Scientist: The target is a DUF4440 domain-containing protein from Comamonadaceae: MQQNRPAIDAIMERYQAWMQAIRDGDLEAILDIYAEDATYMPPGKPAFSGKQALREIWESYLQREEFVAHYSPTIHISKAGDMAYDIGRYRITMKKDGRSVAFEGKYVVVWKLIAQRWKAVVDMDNDNGPSA

The starting minibinder is: DEEDEESDEDAEMRRKYRAVLDRLVAEENAAFARYKRGELTAAEYQAEQDRIFDAFERALIRDVYGLDPADYDQ

Co-folded model of the target and the binder:
């Protein structure tokens, strides 16, 4: 419905900032996307909760060379307009062993409107793995 | 200190990478601006994002790493 457009657009702006922060290696801008008590659930690892744990995992990710991520969200706003869930696809490239490697996956992000800003409170991603 | 890079090929590869990345960013910004102006639906914007990133991946393989995308493994 058209009444959700401002919230969808605001979350889309968060993704623009997220993609830029990754390209720039800007850890603080990445951490600003997440709520203080956010939980991140990557594939093959236990969940990480809270800004300090998120700082550590994203510091590790930012060691990747030529790291670019691209997100294609599909956003659903709650009736009250204060939460959203977002089922999307991601694509990543990075330099490894002198060449470009690419990964694809899917994610769920739960967003919450906190102090007039959309923050990610849950972030789960899962790579598609090698072609079957 | 003189510029004494490992090879001219490495310097050229970095310049090519920067050009390909700058094009991705410019195309993303333009597509998002069209979406914000109401010129693209959300579905059309997502399709545009896919085309932009597909072109970026192919350009990396071809123009930066000197390989044929059709022959790229996996």
């Amino acid at each position: 419905m058209q009444q959700n457009r401002p919230a969808i657009d605001a979350i889309m702006e968060r993704y623009q900032a997220w993609m830029q922060a990754i390209r720039d290696g800007d850890l603080e801008a990445i951490l600003d996307i997440y709520a203080e008590d956010a939980t991140y659930m990557p594939p093959g690892k236990p969940a990480f909760s809270g800004k300090q744990a998120l700082r550590e995992i994203w510091e590790s990710y930012l060691q990747r060379e030529e790291f670019v991520a691209h997100y294609s969200p599909t956003i659903h706003i709650s009736k009250a307009g204060d939460m959203a869930y977002d089922i999307g696809r991601y694509r990543i490239t990075m330099k490894k062993d002198g060449r470009s490697v690419a990964f694809e996956g899917k994610y769920v992000v739960v967003w919450k409107l906190i102090a007039q800003r959309w923050k990610a409170v849950v972030d789960m991603d899962n790579d598609n793995g090698p072609s079957a | 200190d003189e510029e004494d890079e490992e090879s001219d090929e490495d310097a050229e590869m970095r310049r090519k990478y920067r050009a390909v990345l700058d094009r991705l960013v410019a195309e993303e910004n333009a597509a998002f601006a069209r979406y914000k102006r109401g010129e693209l639906t959300a579905a059309e914007y997502q399709a545009e994002q896919d085309r932009i990133f597909d072109a970026f991946e192919r350009a990396l393989i071809r123009d930066v790493y000197g390989l044929d995308p059709a022959d790229y493994d996996q």

Colleague: Every structure and binding effect here is a model's prediction, presumably a fair guess, but not a measurement.

Scientist: What happens with aspartate in place of the binder's Phe53 and glutamate in place of Asp54?

Colleague: Phe53 lies against target Val68, His70, Arg91 and Thr93, while Asp54 pairs with Arg91. Predicted affinity is far lower, with no reliable placement. Putting charge where a ring covered the target's strands is probably costly, though neither swap is isolated.

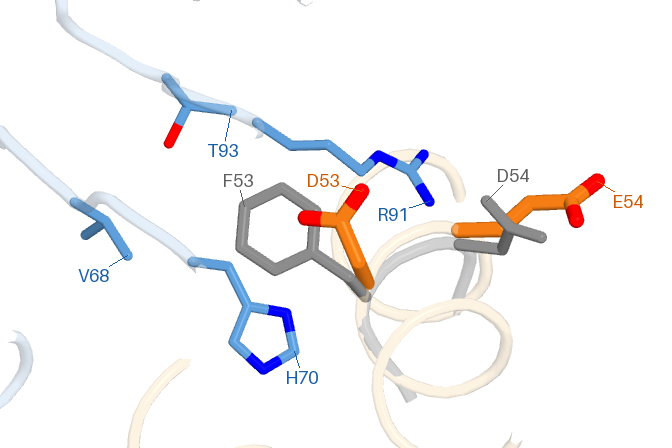
Aspartate 53 and glutamate 54 (orange) replace the old side chains (gray) near target Val68, His70, Arg91 and Thr93 (blue). Throughout, dashed lines are the polar contacts of just the one model drawn; the description keeps to bonds found in a majority of the models.

Scientist: And alanine in place of Glu28?

Colleague: Glu28 hydrogen-bonds to target His70. The variant is far less likely to bind, by the model, and its position is uncertain. The acidic group may suit this spot near target Arg23.

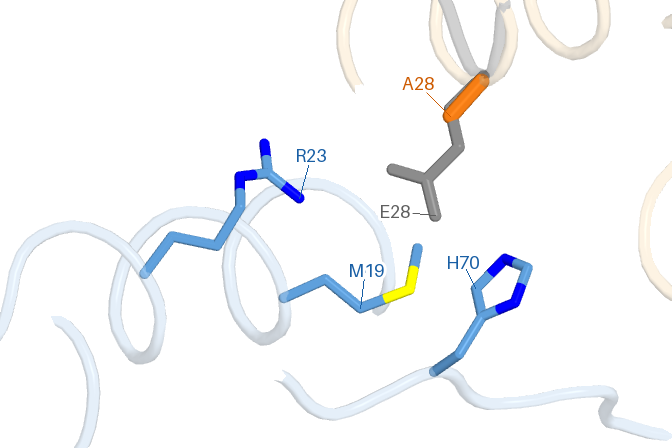
Alanine in place of Glu28, near target Met19, Arg23 and His70.

Scientist: What about tyrosine in place of Val25?

Colleague: Valine touches target Arg23. This step outperforms the start in silico and becomes the baseline. Tyrosine keeps that contact and hydrogen-bonds to target Asp24, while binder Leu24 and Asn29 reach target Arg23 and Gln20, respectively. Some other contacts go, so the benefit may reflect tyrosine's reach or a wider adjustment.

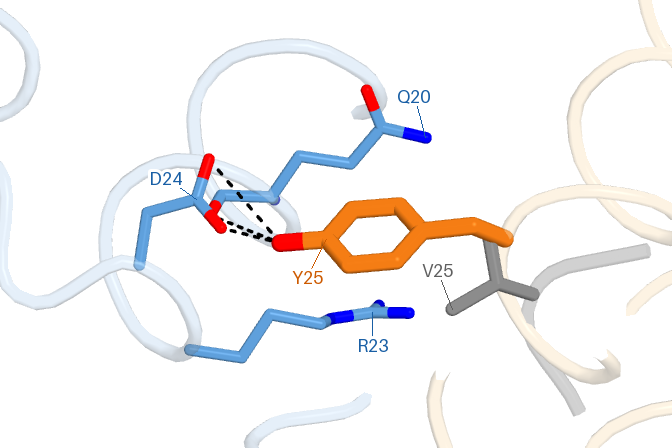
Tyrosine in place of Val25, near target Gln20, Arg23 and Asp24.

Scientist: Aspartate in place of Phe53, with lysine in place of Glu57?

Colleague: The ring meets target Val68, His70 and Arg91; Glu57 forms a salt bridge with that arginine and touches target Thr93. The pair scores far below the baseline, without a dependable complex. Besides the lost ring, lysine may repel Arg91.

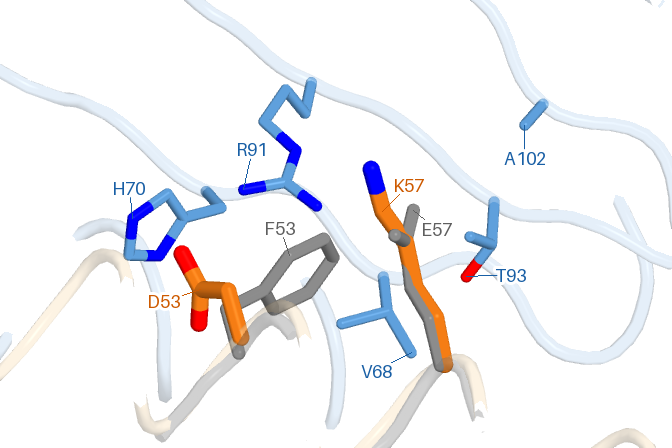
Aspartate 53 and lysine 57 beside target Val68, His70, Arg91 and Thr93.

Scientist: How does glycine in place of Asp50 fare?

Colleague: Asp50 hydrogen-bonds to target His70 and Ser72. The variant is predicted to bind far more weakly, with no clear docking position. Glycine cannot make those side-chain bonds and may also loosen the helix.

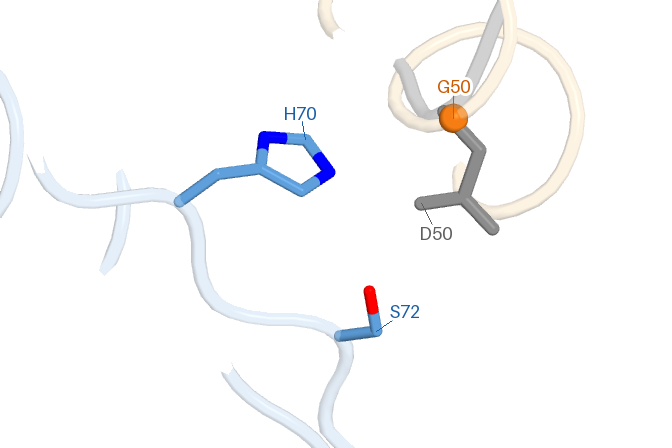
Glycine in place of Asp50, near target His70 and Ser72.

Scientist: Take arginine in place of Tyr35 and tyrosine in place of Ala42.

Colleague: Tyr35 rests on target Arg5, Asp9 and Met12, hydrogen-bonding to the first two; Ala42 grazes Met12. This step underperforms in silico. Arginine pairs with Asp9 but sits near the positive Arg5, and the new tyrosine reaches target Ile8, Met12, Pro73 and Thr74. Repulsion and lost packing at 35 may outweigh those gains.

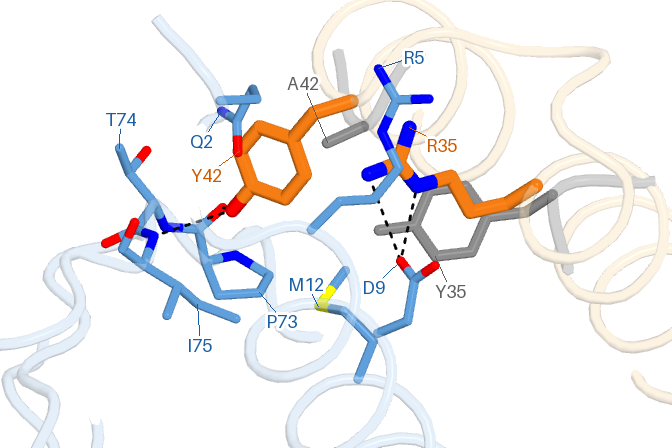
Arginine 35 and tyrosine 42 beside target Arg5, Asp9, Met12, Pro73 and Thr74.

Scientist: Serine in place of Phe32, plus phenylalanine in place of Tyr35?

Colleague: Phe32 covers target Met12, Glu13 and Gln16, next to Tyr35's hold on target Arg5 and Asp9. Predicted affinity is lower. The binder shifts, serine touches only Gln16, and phenylalanine meets Asp9 and Met12 without tyrosine's hydrogen bonds. Either loss could be responsible.

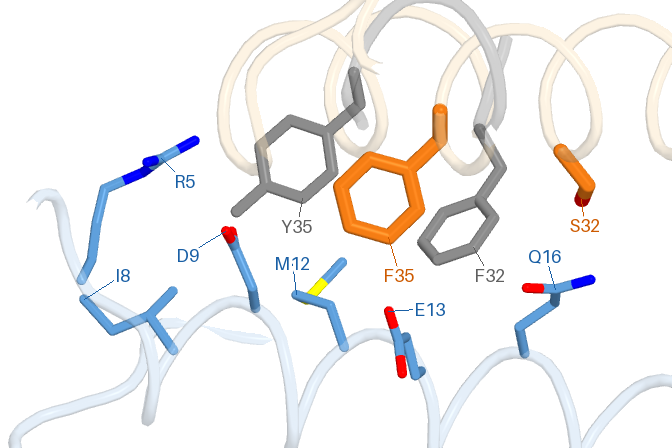
Serine 32 and phenylalanine 35 beside target Arg5, Asp9, Met12, Glu13 and Gln16.

Scientist: What of tyrosine in place of Asn29 and glutamate in place of Tyr65?

Colleague: Asn29 hydrogen-bonds to target Gln16 and Gln20; Tyr65 bonds to target Glu66 and leans on Arg99 and Ser100. By the model, binding is far less likely, and the arrangement is unresolved. Glutamate may repel Glu66, or the new tyrosine may crowd the glutamines.

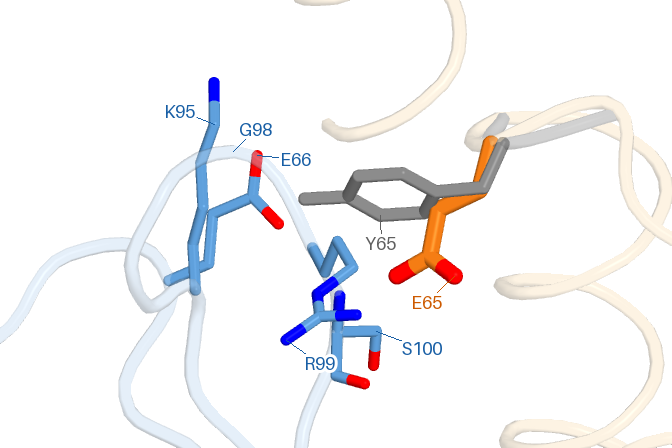
Glutamate in place of Tyr65, near target Glu66, Arg99 and Ser100.

Scientist: Glycine in place of Tyr25, with proline in place of Ala42?

Colleague: Tyr25 engages target Arg23 and Asp24, while Ala42 only brushes target Met12. This scores above the baseline, and both swaps stay. Glycine hardly reaches Arg23, but proline nestles against target Arg5 and Ile8. Proline often suits the beginning of a helix, and its packing may offset the lost tyrosine contacts, though the credit cannot be divided.

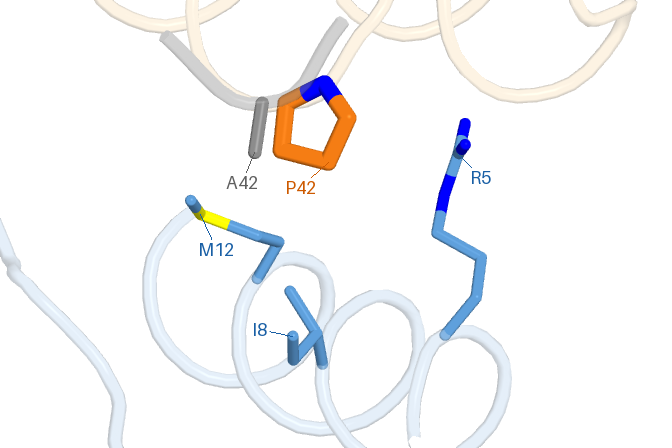
Proline in place of Ala42, near target Arg5, Ile8 and Met12.

Scientist: And histidine in place of Lys36, with methionine in place of Phe53?

Colleague: Lys36 pairs with target Glu13, and Phe53 sits on target His70 and Arg91. The step underperforms badly in silico, leaving no trustworthy complex. Mostly neutral histidine probably gives up the salt bridge, and flexible methionine may substitute poorly for a flat ring.

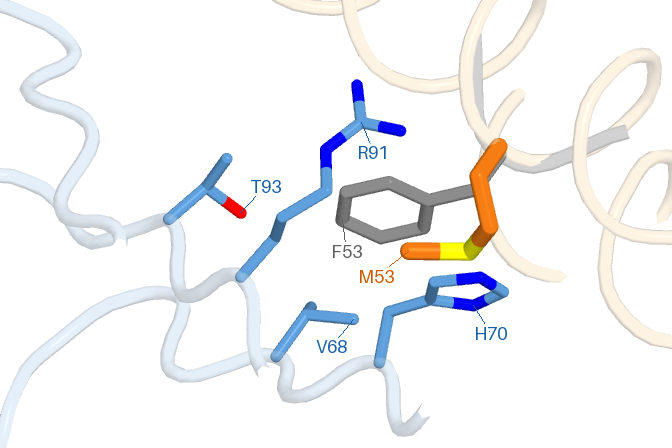
Methionine in place of Phe53, near target Val68, His70, Arg91 and Thr93.

Scientist: Threonine in place of Glu28 and tyrosine in place of Phe32?

Colleague: Glu28 now pairs with target Arg23; Phe32 touches target Glu13 and Gln16. Predicted affinity is much lower, and the placement is doubtful. Losing glutamate could suffice, judging by the alanine swap, so tyrosine's effect is unclear.

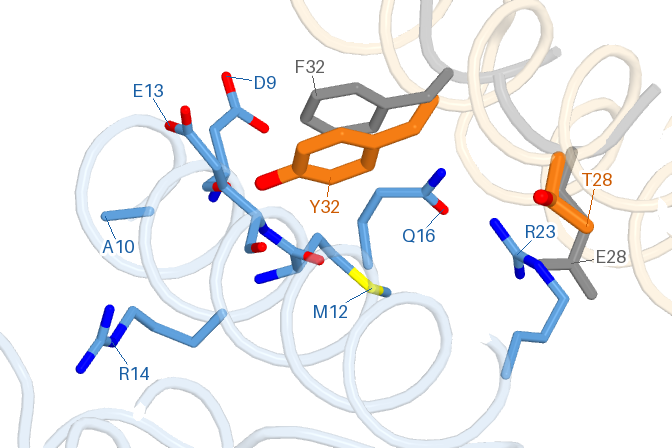
Threonine 28 and tyrosine 32 beside target Met12, Glu13, Gln16 and Arg23.

Scientist: How about phenylalanine in place of Tyr17 and glutamine in place of Phe53?

Colleague: Tyr17 contacts target Glu66, and Phe53 contacts target His70 and Arg91. The design scores far below the baseline, with no convincing fit. As with the other replacements at 53, the missing ring is a suspect, but each has a companion swap.

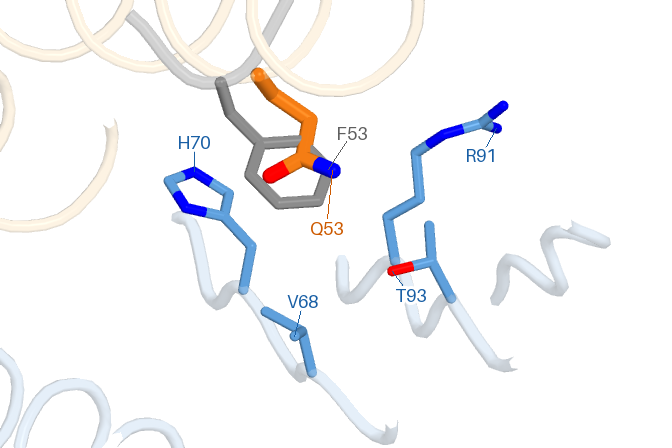
Glutamine in place of Phe53, near target Val68, His70, Arg91 and Thr93.

Scientist: Glutamate in place of Asp50, plus methionine in place of Phe56?

Colleague: Asp50 bonds to target His70, Ser72 and Arg89; Phe56 rests on target Val68. Binding is predicted to be much weaker, with no settled geometry. Glutamate keeps the charge but may be too long, or the loss of Phe56's ring may matter.

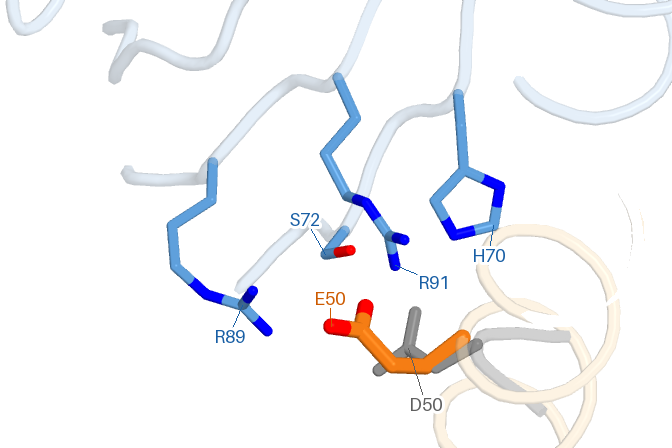
Glutamate in place of Asp50, near target His70, Ser72, Arg89 and Arg91.

Scientist: Valine in place of Gln46, with serine in place of Gln49?

Colleague: Gln46 hydrogen-bonds to the target's Tyr71 backbone and touches its Ser72; Gln49 bonds to target Gln16. The variant is predicted to bind more tightly and becomes the baseline. Valine fits against target Met12, Ser72 and Pro73, while serine makes little contact. Binder Phe32 and Phe53 regain target Met12 and Val68, respectively. Better nonpolar packing plausibly outweighs the lost polar bonds, though neither swap is tested alone.

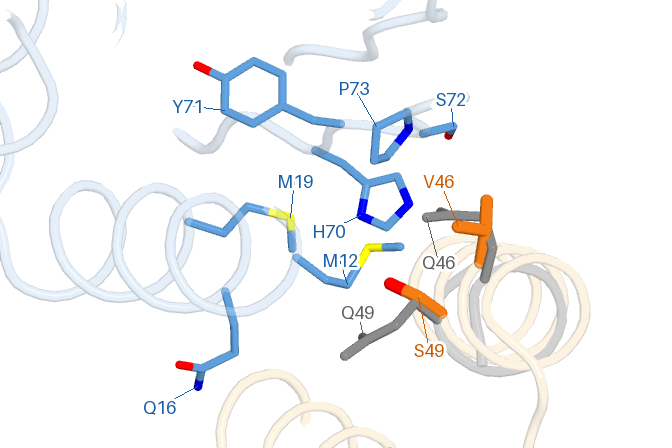
Valine 46 and serine 49 beside target Met12, Gln16, His70, Ser72 and Pro73.

Scientist: What about histidine in place of Tyr35 and lysine in place of Glu57?

Colleague: Tyr35 holds target Asp9 and Met12, and Glu57 meets target Arg91 and Thr93. The model makes binding far less likely and cannot place the binder reliably. Lysine may again repel Arg91, and histidine may lack tyrosine's reach.

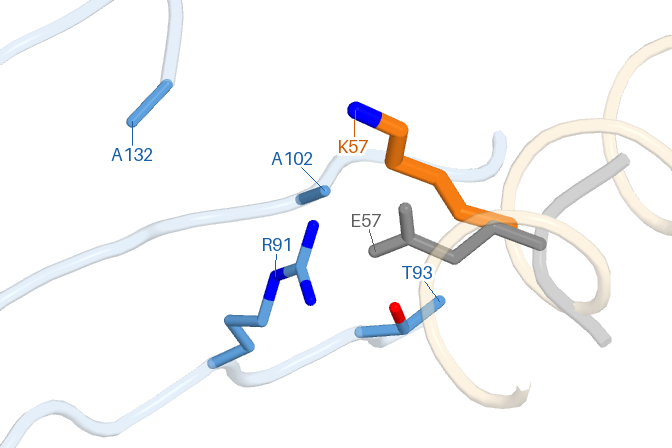
Lysine in place of Glu57, near target Arg91, Thr93 and Ala102.

Scientist: Tyrosine in place of Glu28, with arginine in place of Tyr35?

Colleague: Glu28 now only skims target Met19, Arg23 and His70, while Tyr35 still engages target Asp9 and Met12. Predicted affinity is far lower, with no credible arrangement. Tyrosine may be too bulky, and arginine may repel target Arg5.

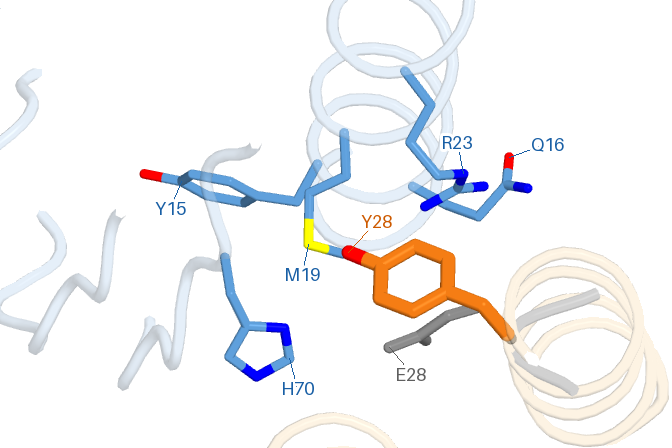
Tyrosine in place of Glu28, near target Met19, Arg23 and His70.

Scientist: Which design comes out best?

Colleague: The one carrying Gly25, Pro42, Val46 and Ser49, which scores far above the start and has a confidently predicted interface: DEEDEESDEDAEMRRKYRAVLDRLGAEENAAFARYKRGELTPAEYVAESDRIFDAFERALIRDVYGLDPADYDQ

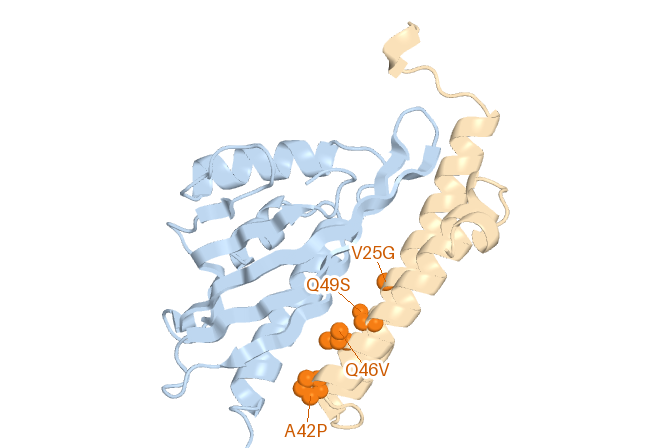
The final complex, with the target pale blue, the binder pale orange and side chains changed from the start as orange spheres.

Scientist: So what does this target want from a binder?

Colleague: Against the target's helix, the predictions favor aromatic Phe32 and hydrogen-bonding Tyr35, with compact, nonpolar Pro42 and Val46 nearby. Across its strands, they favor the binder's Phe53 and Phe56 rings, a short acid at 50 for target His70, Ser72 and Arg89, and acids at 54 and 57 for target Arg91. Binder Tyr65 adds a hydrogen bond to target Glu66. Binder Glu28 also seems worth keeping, although its final contacts don't explain why.

They disfavor removing those rings, changing Asp50, or putting positive charge at 35 or 57, beside target arginines. Most of this rests on paired swaps, so the case for keeping Glu28 and Asp50 is the most direct.